Tuning a minibinder against a Xenorhabdus PA-IL-like protein

The target is a PA-IL-like protein from Xenorhabdus, possibly one domain of it. The site combines a stretch of β-strands with neighbouring loops, offering aliphatic, aromatic and polar side chains to an 82-residue minibinder.

Target sequence: MYDWSGTVPGKLAQGQPTGIVLQKGDVISIIATGWVKFVNDNRPNPWSAPQGVPPNPPSGGLVAKIGDKTYEIGNGVLHKTVPTDGELTLLFLDSNYKDNSGDFYVNVKIESRYSPLQEIK

Starting binder: EPLYSNSTTTNGIKIEYLDYGDNRKEIKIGDETIELKDPKEIKKVNIKYGEVTIIVYDGLVYILIQDPDEPPISVKLPATDQ

Here is the predicted structure of the unmutated complex.
Amino acid sequence: MYDWSGTVPGKLAQGQPTGIVLQKGDVISIIATGWVKFVNDNRPNPWSAPQGVPPNPPSGGLVAKIGDKTYEIGNGVLHKTVPTDGELTLLFLDSNYKDNSGDFYVNVKIESRYSPLQEIK
Amino acid sequence: EPLYSNSTTTNGIKIEYLDYGDNRKEIKIGDETIELKDPKEIKKVNIKYGEVTIIVYDGLVYILIQDPDEPPISVKLPATDQ
């Protein structure tokens, strides 16, 4: 059903590799649930959903790293065109990962692969 | 009367998905009702329980409720009896 299903730990500063190698023009859908506990100072509710921490997502939310670029995912994206080549890595976006706990649960589907006609030279 | 329904209760809040056919679907969260007109899109709406994101995709319903004062609620329900 999904091409990748797994967890994205909130403590994982380098993100969660998926093993999916993407090409510009591929079309993907990503859906995320769960929550990460990200702050251990005196905040009363230090939880974040994949959409991020109000008022300013994508901070504290789910992002995708493809190549050397980072893209907002949030709670989900459906039928989106991949803008660059690279392995898909999923990341909880934070500035300090040391005391984070919890996970997002993420499903990825490759809707189509870019496969253009090849020009003869 | 819906053609299909599914429900769960989490944190004392009943969450229901109702499919009436003809692209008419509803999500009920406690006493709040949210209509869905296009099940392939992401719906975001604010209700008394917080900001709700609803995704109907590939035979599943994903419901996320985020209140700044509570832990987020995540629910995944089958959208069909298949």

Every structure and binding outcome here comes from prediction rather than experiment. Each design is compared with the reference, the best binder so far. Mutated residues always belong to the binder, and the partners they touch belong to the target.

The first design puts asparagine in place of Leu64, which packs on target Pro50 and Asn75, and leucine in place of Pro71, which lies against Trp47. Binding is predicted to stay about the same, so the reference stands. Asn64 hydrogen-bonds to Asn75 while binder Thr53 stops doing so, and Leu71 keeps the Trp47 contact. One polar partner may simply replace another.

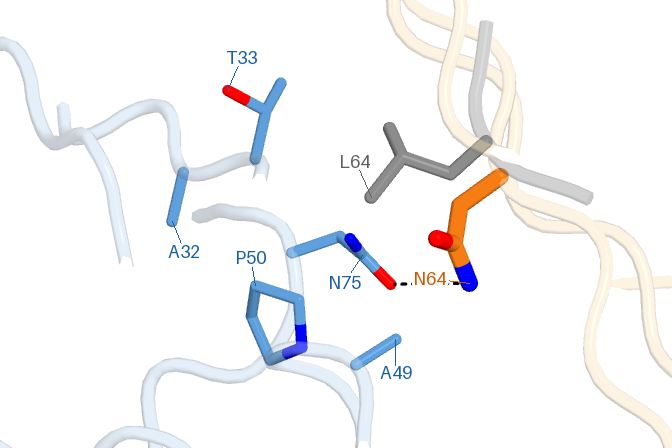
Asparagine (orange) in place of Leu64 (gray), with target Ala32, Thr33, Ala49, Pro50 and Asn75 in blue. Throughout, dashed lines are the polar contacts of just the one model drawn; only those that persist from model to model count as bonds in the text.

Two strand positions change next: leucine in place of Ile42, which touches target Leu78, and asparagine in place of Tyr57, which rests on Tyr2, Ser29, Ile31 and Leu78 and hydrogen-bonds to Glu111. The pair is predicted to impair binding severely, and no reliable placement emerges. Losing the well-connected ring is the likelier cause, though it is not isolated.

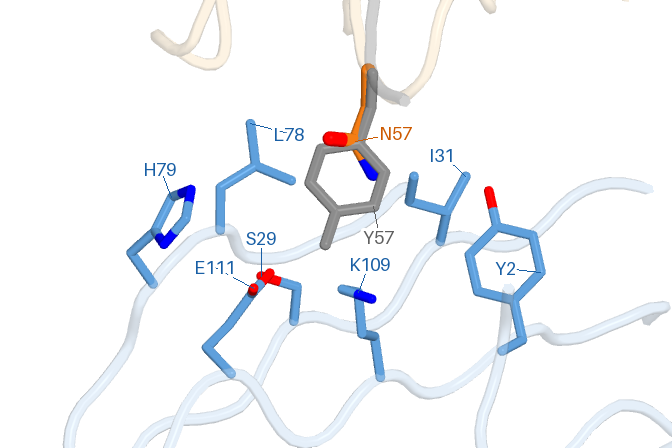
Asparagine in place of Tyr57, with target Tyr2, Ser29, Ile31, Leu78 and Glu111.

Asparagine in place of Gln66 shortens a strand side chain that hydrogen-bonds to the backbone of target Gly52. Predicted binding is essentially unchanged. The shorter amide keeps that bond and touches Pro54, so either length apparently serves.

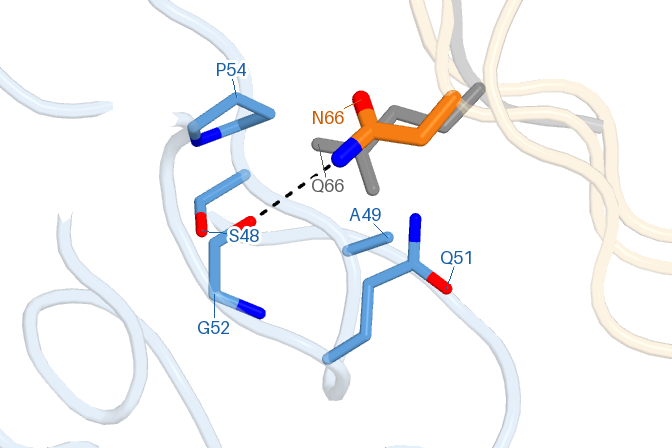
Asparagine in place of Gln66, near target Gln51, Gly52 and Pro54.

In the following loop, a design tries leucine in place of Glu70, which only grazes target Asn45. The prediction hardly moves. Leu70 hydrogen-bonds to Asn45 through its backbone, which needs no particular side chain.

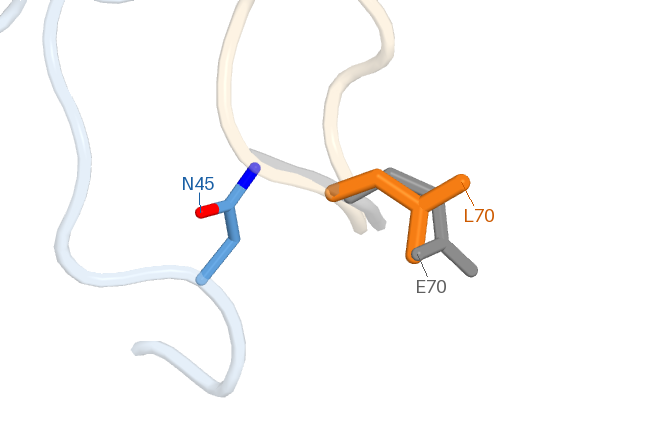
Leucine in place of Glu70, beside target Asn45.

Lysine in place of Tyr57, the ring over target Ile31 and Leu78, comes with tryptophan in place of Pro71, the neighbour of Trp47. Together they are predicted to impair binding greatly, leaving no trustworthy pose. Lysine could in principle pair with Glu111, but probably cannot replace the ring's broad packing. The bulky tryptophan may share the blame.

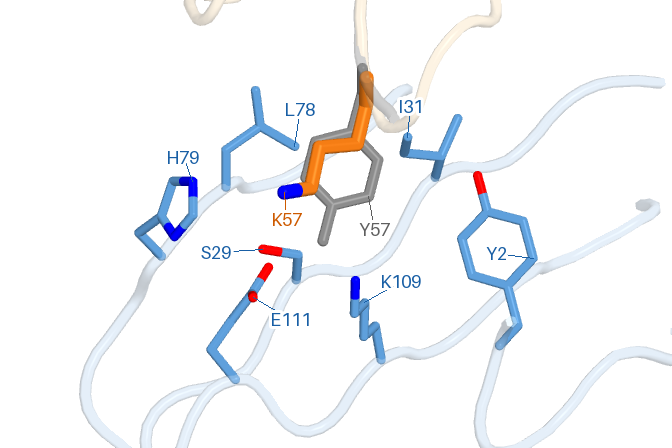
Lysine in place of Tyr57, laid onto the reference pose near target Ile31, Leu78 and Glu111.

Lysine in place of Pro71, again at the Trp47 contact, is tried alone. It is predicted to improve binding and becomes the reference. Lys71 reaches both target Trp35 and Trp47. Its methylenes can lie along the rings, and its charge may add a cation–π attraction.

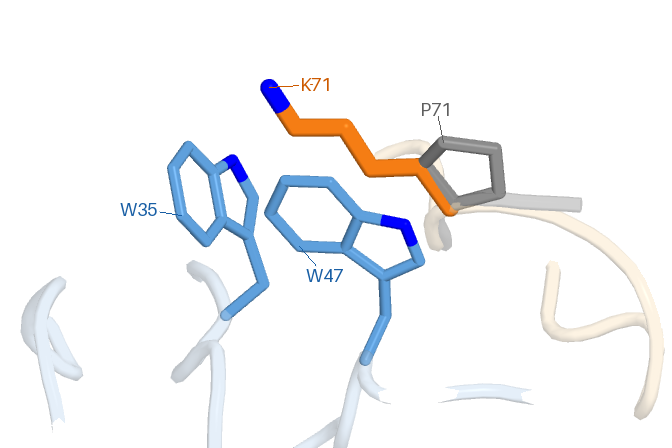
Lysine in place of Pro71, with target Trp35 and Trp47.

Next door comes lysine in place of Glu70, whose backbone now hydrogen-bonds to target Asn45. Reversing the charge leaves predicted binding about level, and the mutation is not kept. The bond persists, as befits a main-chain interaction.

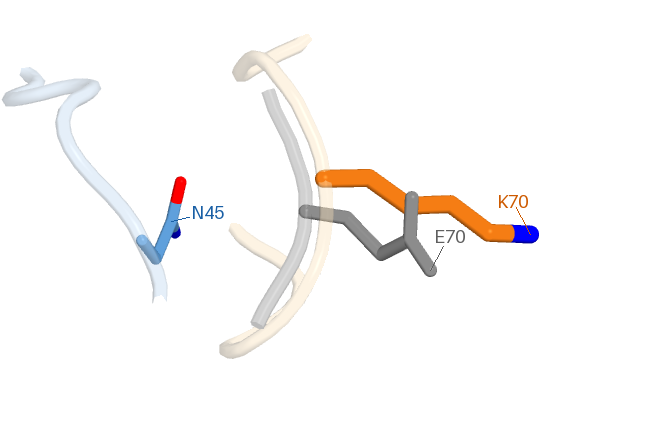
Lysine in place of Glu70, beside target Asn45.

Another design has serine in place of Ile55, which packs on target Ile31 and Leu78, and methionine in place of Gln66, which in this reference touches Ala49 and hydrogen-bonds to Gln51 and Gly52. This is predicted to impair binding sharply. Ser55 scarcely reaches its partners, Met66 packs on Ala49 and Pro54 without those bonds, and the binder's loop loses a Trp47 contact. Stripping nonpolar cover and removing an amide could each be costly.

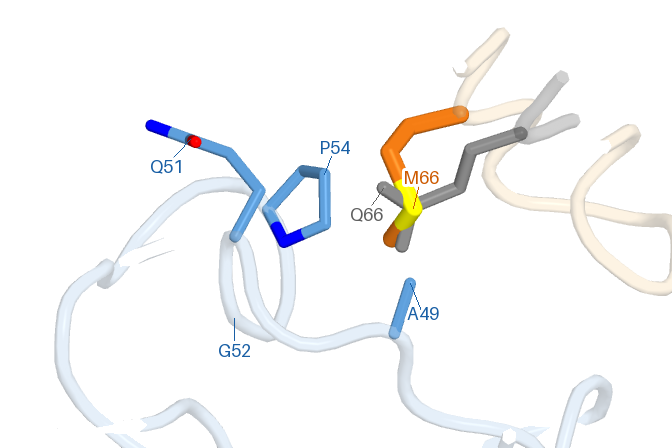
Methionine in place of Gln66, with target Ala49, Gln51, Gly52 and Pro54.

Glutamate in place of Lys71 changes the residue lying against both target tryptophans. It is predicted to impair binding. Glu71 retains only Trp47, consistent with a shorter, negative side chain suiting these electron-rich rings less well.

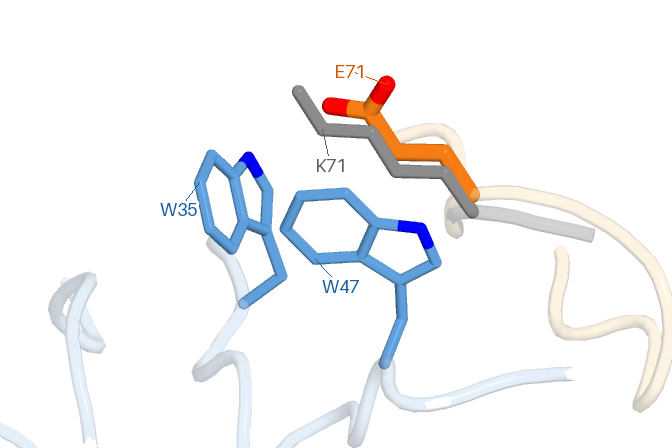
Glutamate in place of Lys71, with target Trp35 and Trp47.

Two loop mutations follow: arginine in place of Glu41, which brushes target Leu78, and serine in place of Asp58, which hydrogen-bonds to the Met1 backbone. Little changes in predicted binding, and neither is retained. Arg41 finds no lasting partner and Ser58 merely skims Met1, suggesting these contacts are peripheral.

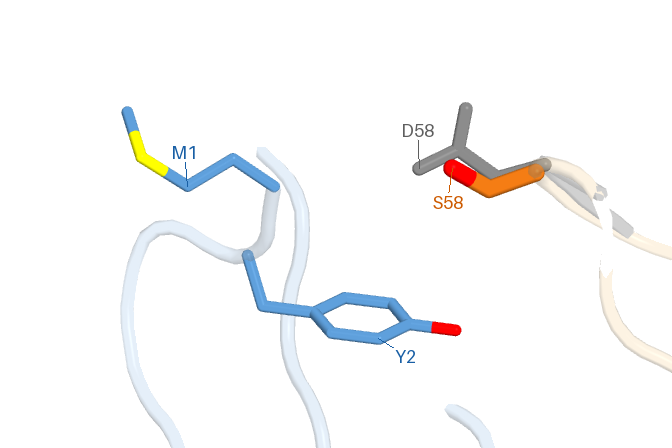
Serine in place of Asp58, near target Met1 and Tyr2.

One design combines isoleucine in place of Lys37, which has no regular target contact; asparagine in place of Gln66, by Gln51 and Gly52; lysine in place of Glu70, by Asn45; and glutamine in place of Ser74, which touches Thr33 and hydrogen-bonds to the Gly34 backbone. The set is predicted to improve binding substantially and becomes the reference. Gln74 keeps its bond while packing along Thr33, Gly34 and Trp35. Asn66 and Lys70 preserve the bonds to Gly52 and Asn45, and Ile37 stays off the interface. Since the mutations at 66 and 70 were neutral alone, Gln74 is a plausible contributor, but the credit belongs to the set.

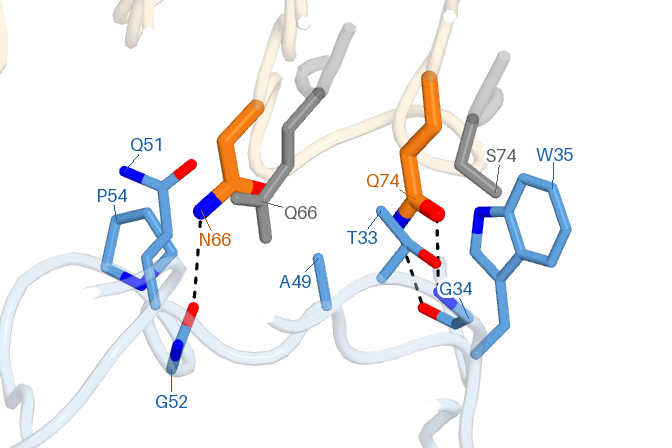
Asparagine in place of Gln66 and glutamine in place of Ser74, with target Thr33, Gly34, Trp35, Gly52 and Pro54.

Valine in place of Glu51, which hydrogen-bonds to target Gln51, is paired with threonine in place of Leu64, which packs on Asn75. Predicted binding holds roughly steady, and the reference stays. Val51 loses touch with the target and Thr64 nearly does, while binder Thr53 bonds to Asn75. Neither original contact seems essential.

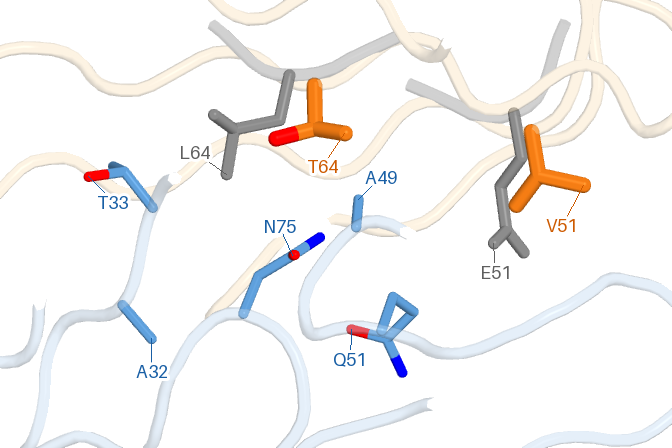
Threonine in place of Leu64 and valine in place of Glu51, near target Ala49, Gln51 and Asn75.

Tyrosine in place of Arg24 and aspartate in place of Pro39 alter residues with no consistent target contact. They are predicted to improve binding, and both pass into the reference. Neither new residue engages the target, although binder Glu41 gains a hydrogen bond to His79 and Thr53 one to Asn75. The effect may be indirect, through the binder's shape; the contacts do not settle it.

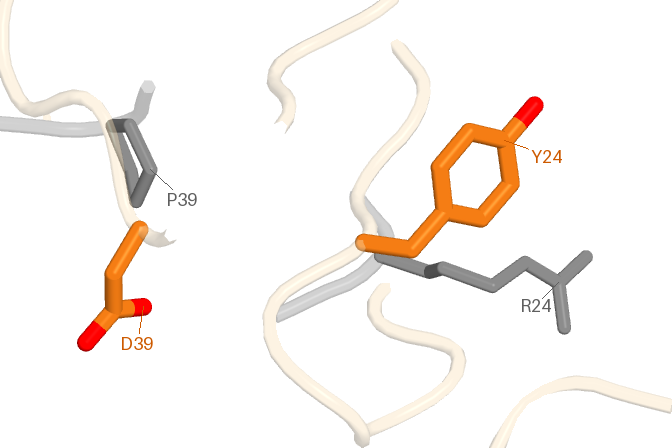
Tyrosine in place of Arg24 and aspartate in place of Pro39, with no target residue close enough to draw.

The next design carries arginine in place of Lys44, which hydrogen-bonds to target Gln51; histidine in place of Asn66, bonded to Gly52; lysine in place of Asp69, at the fringe of Asn45; and arginine in place of Lys71, on the tryptophans. The combination is predicted to impair binding heavily. Arg44 loses its bond and binder Thr53 leaves Asn75, yet His66 and Arg71 keep their predecessors' contacts and Lys69 remains marginal. These modest shifts do not identify a culprit.

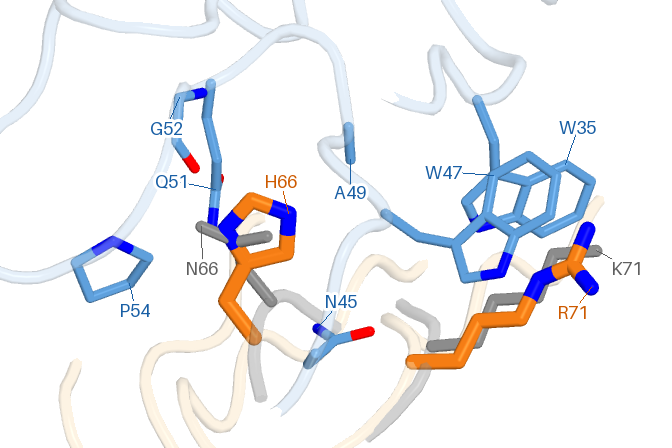
Histidine in place of Asn66 and arginine in place of Lys71, with target Trp35, Trp47, Gly52 and Pro54.

Aspartate in place of Glu51 trims a side chain now packed against target Gln51. This is predicted to impair binding. Asp51 only grazes Pro54, and the binder's hydrogen bonds to His79 and Asn75 disappear. Valine was tolerated here in an earlier pair, so lost reach is an insufficient explanation; aspartate may sit poorly in the strand.

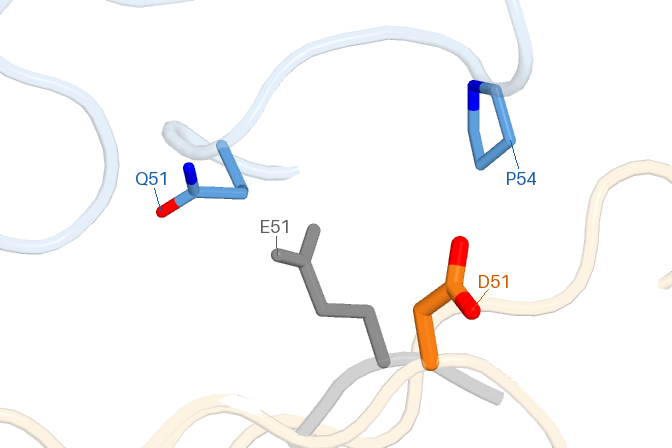
Aspartate in place of Glu51, near target Gln51 and Pro54.

Leucine in place of Ile42, on target Leu78, returns alongside leucine in place of Thr53, which hydrogen-bonds to Asn75. The design is predicted to bind about as well as the reference, which stays. Both leucines pack on the same partners, so the Thr53 bond looks dispensable. Tolerance of Leu42 also points to Tyr57 as the costly loss in that earlier pairing.

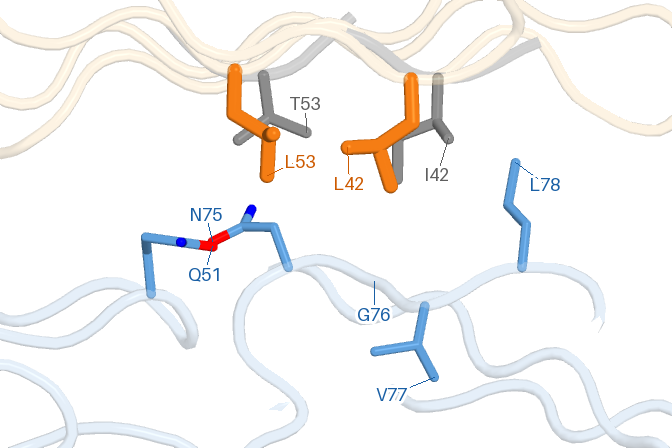
Leucine in place of Thr53 and of Ile42, along target Asn75, Gly76, Val77 and Leu78.

Then come isoleucine in place of Tyr62, which covers target Ile31 and Thr33; phenylalanine in place of Leu64, on Asn75; threonine in place of Lys70, by Asn45; and histidine in place of Lys71, on the tryptophans. These are predicted to impair binding markedly. Ile62 hardly reaches its partners, Phe64 spreads onto Ala32 and Thr33, and binder Tyr57 loses Tyr2, while the contacts at 70 and 71 survive. Disturbed strand packing is plausible, as is the loss of charge at 71.

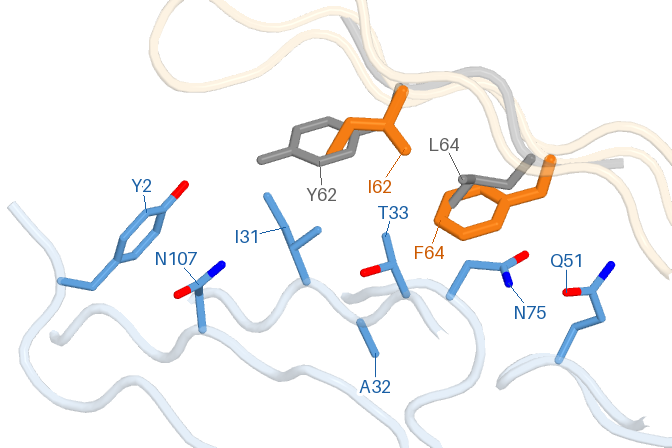
Phenylalanine in place of Leu64 and isoleucine in place of Tyr62, with target Ile31, Ala32, Thr33 and Asn75.

Arginine in place of Pro72 replaces a residue nestled against target Trp35, Trp47 and Ala49, with a backbone hydrogen bond to Trp35. By itself it is predicted to impair binding severely. Arg72 still touches both tryptophans but loses Ala49 and the bond, and binder Asn66 lets go of Gly52. Proline's compact, rigid ring probably both fits this spot and shapes the loop.

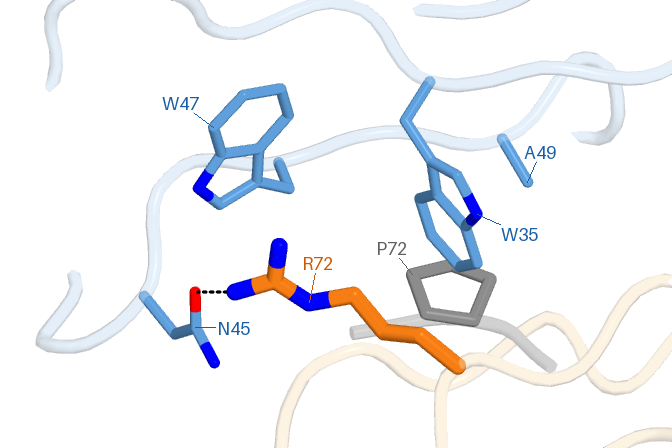
Arginine in place of Pro72, with target Trp35, Trp47 and Ala49.

The best design overall therefore carries Tyr24, Ile37, Asp39, Asn66, Lys70, Lys71 and Gln74. It is predicted to bind far better than the start, with a confidently modelled interface.

Final binder: EPLYSNSTTTNGIKIEYLDYGDNYKEIKIGDETIELIDDKEIKKVNIKYGEVTIIVYDGLVYILINDPDKKPIQVKLPATDQ

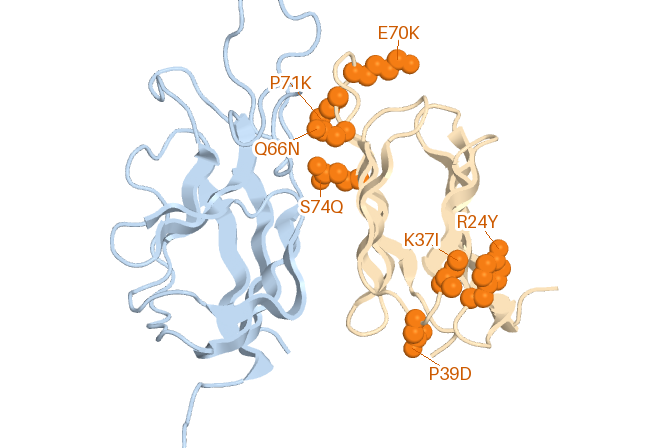
The final complex, target pale blue and binder pale orange, with side chains that differ from the start as orange spheres.

The predictions favor a binder that covers two patches. Over target Ile31 and Leu78, they favor aliphatic side chains at binder positions 42 and 55 and tyrosines at 57 and 62, with Tyr57 also reaching Glu111. At target Trp35 and Trp47, they favor Pro72 beside a lysine at 71. Between the patches, the preferred design has an amide at 66 and glutamine at 74, bonding to the backbones of Gly52 and Gly34. Position 70 accepts varied side chains, and the contacts with Asn75 allow some latitude. The changes to avoid are glutamate at 71, arginine at 72 and aspartate at 51, and probably any loss of bulk at 55, 57 or 62, though that evidence comes only from combined mutations.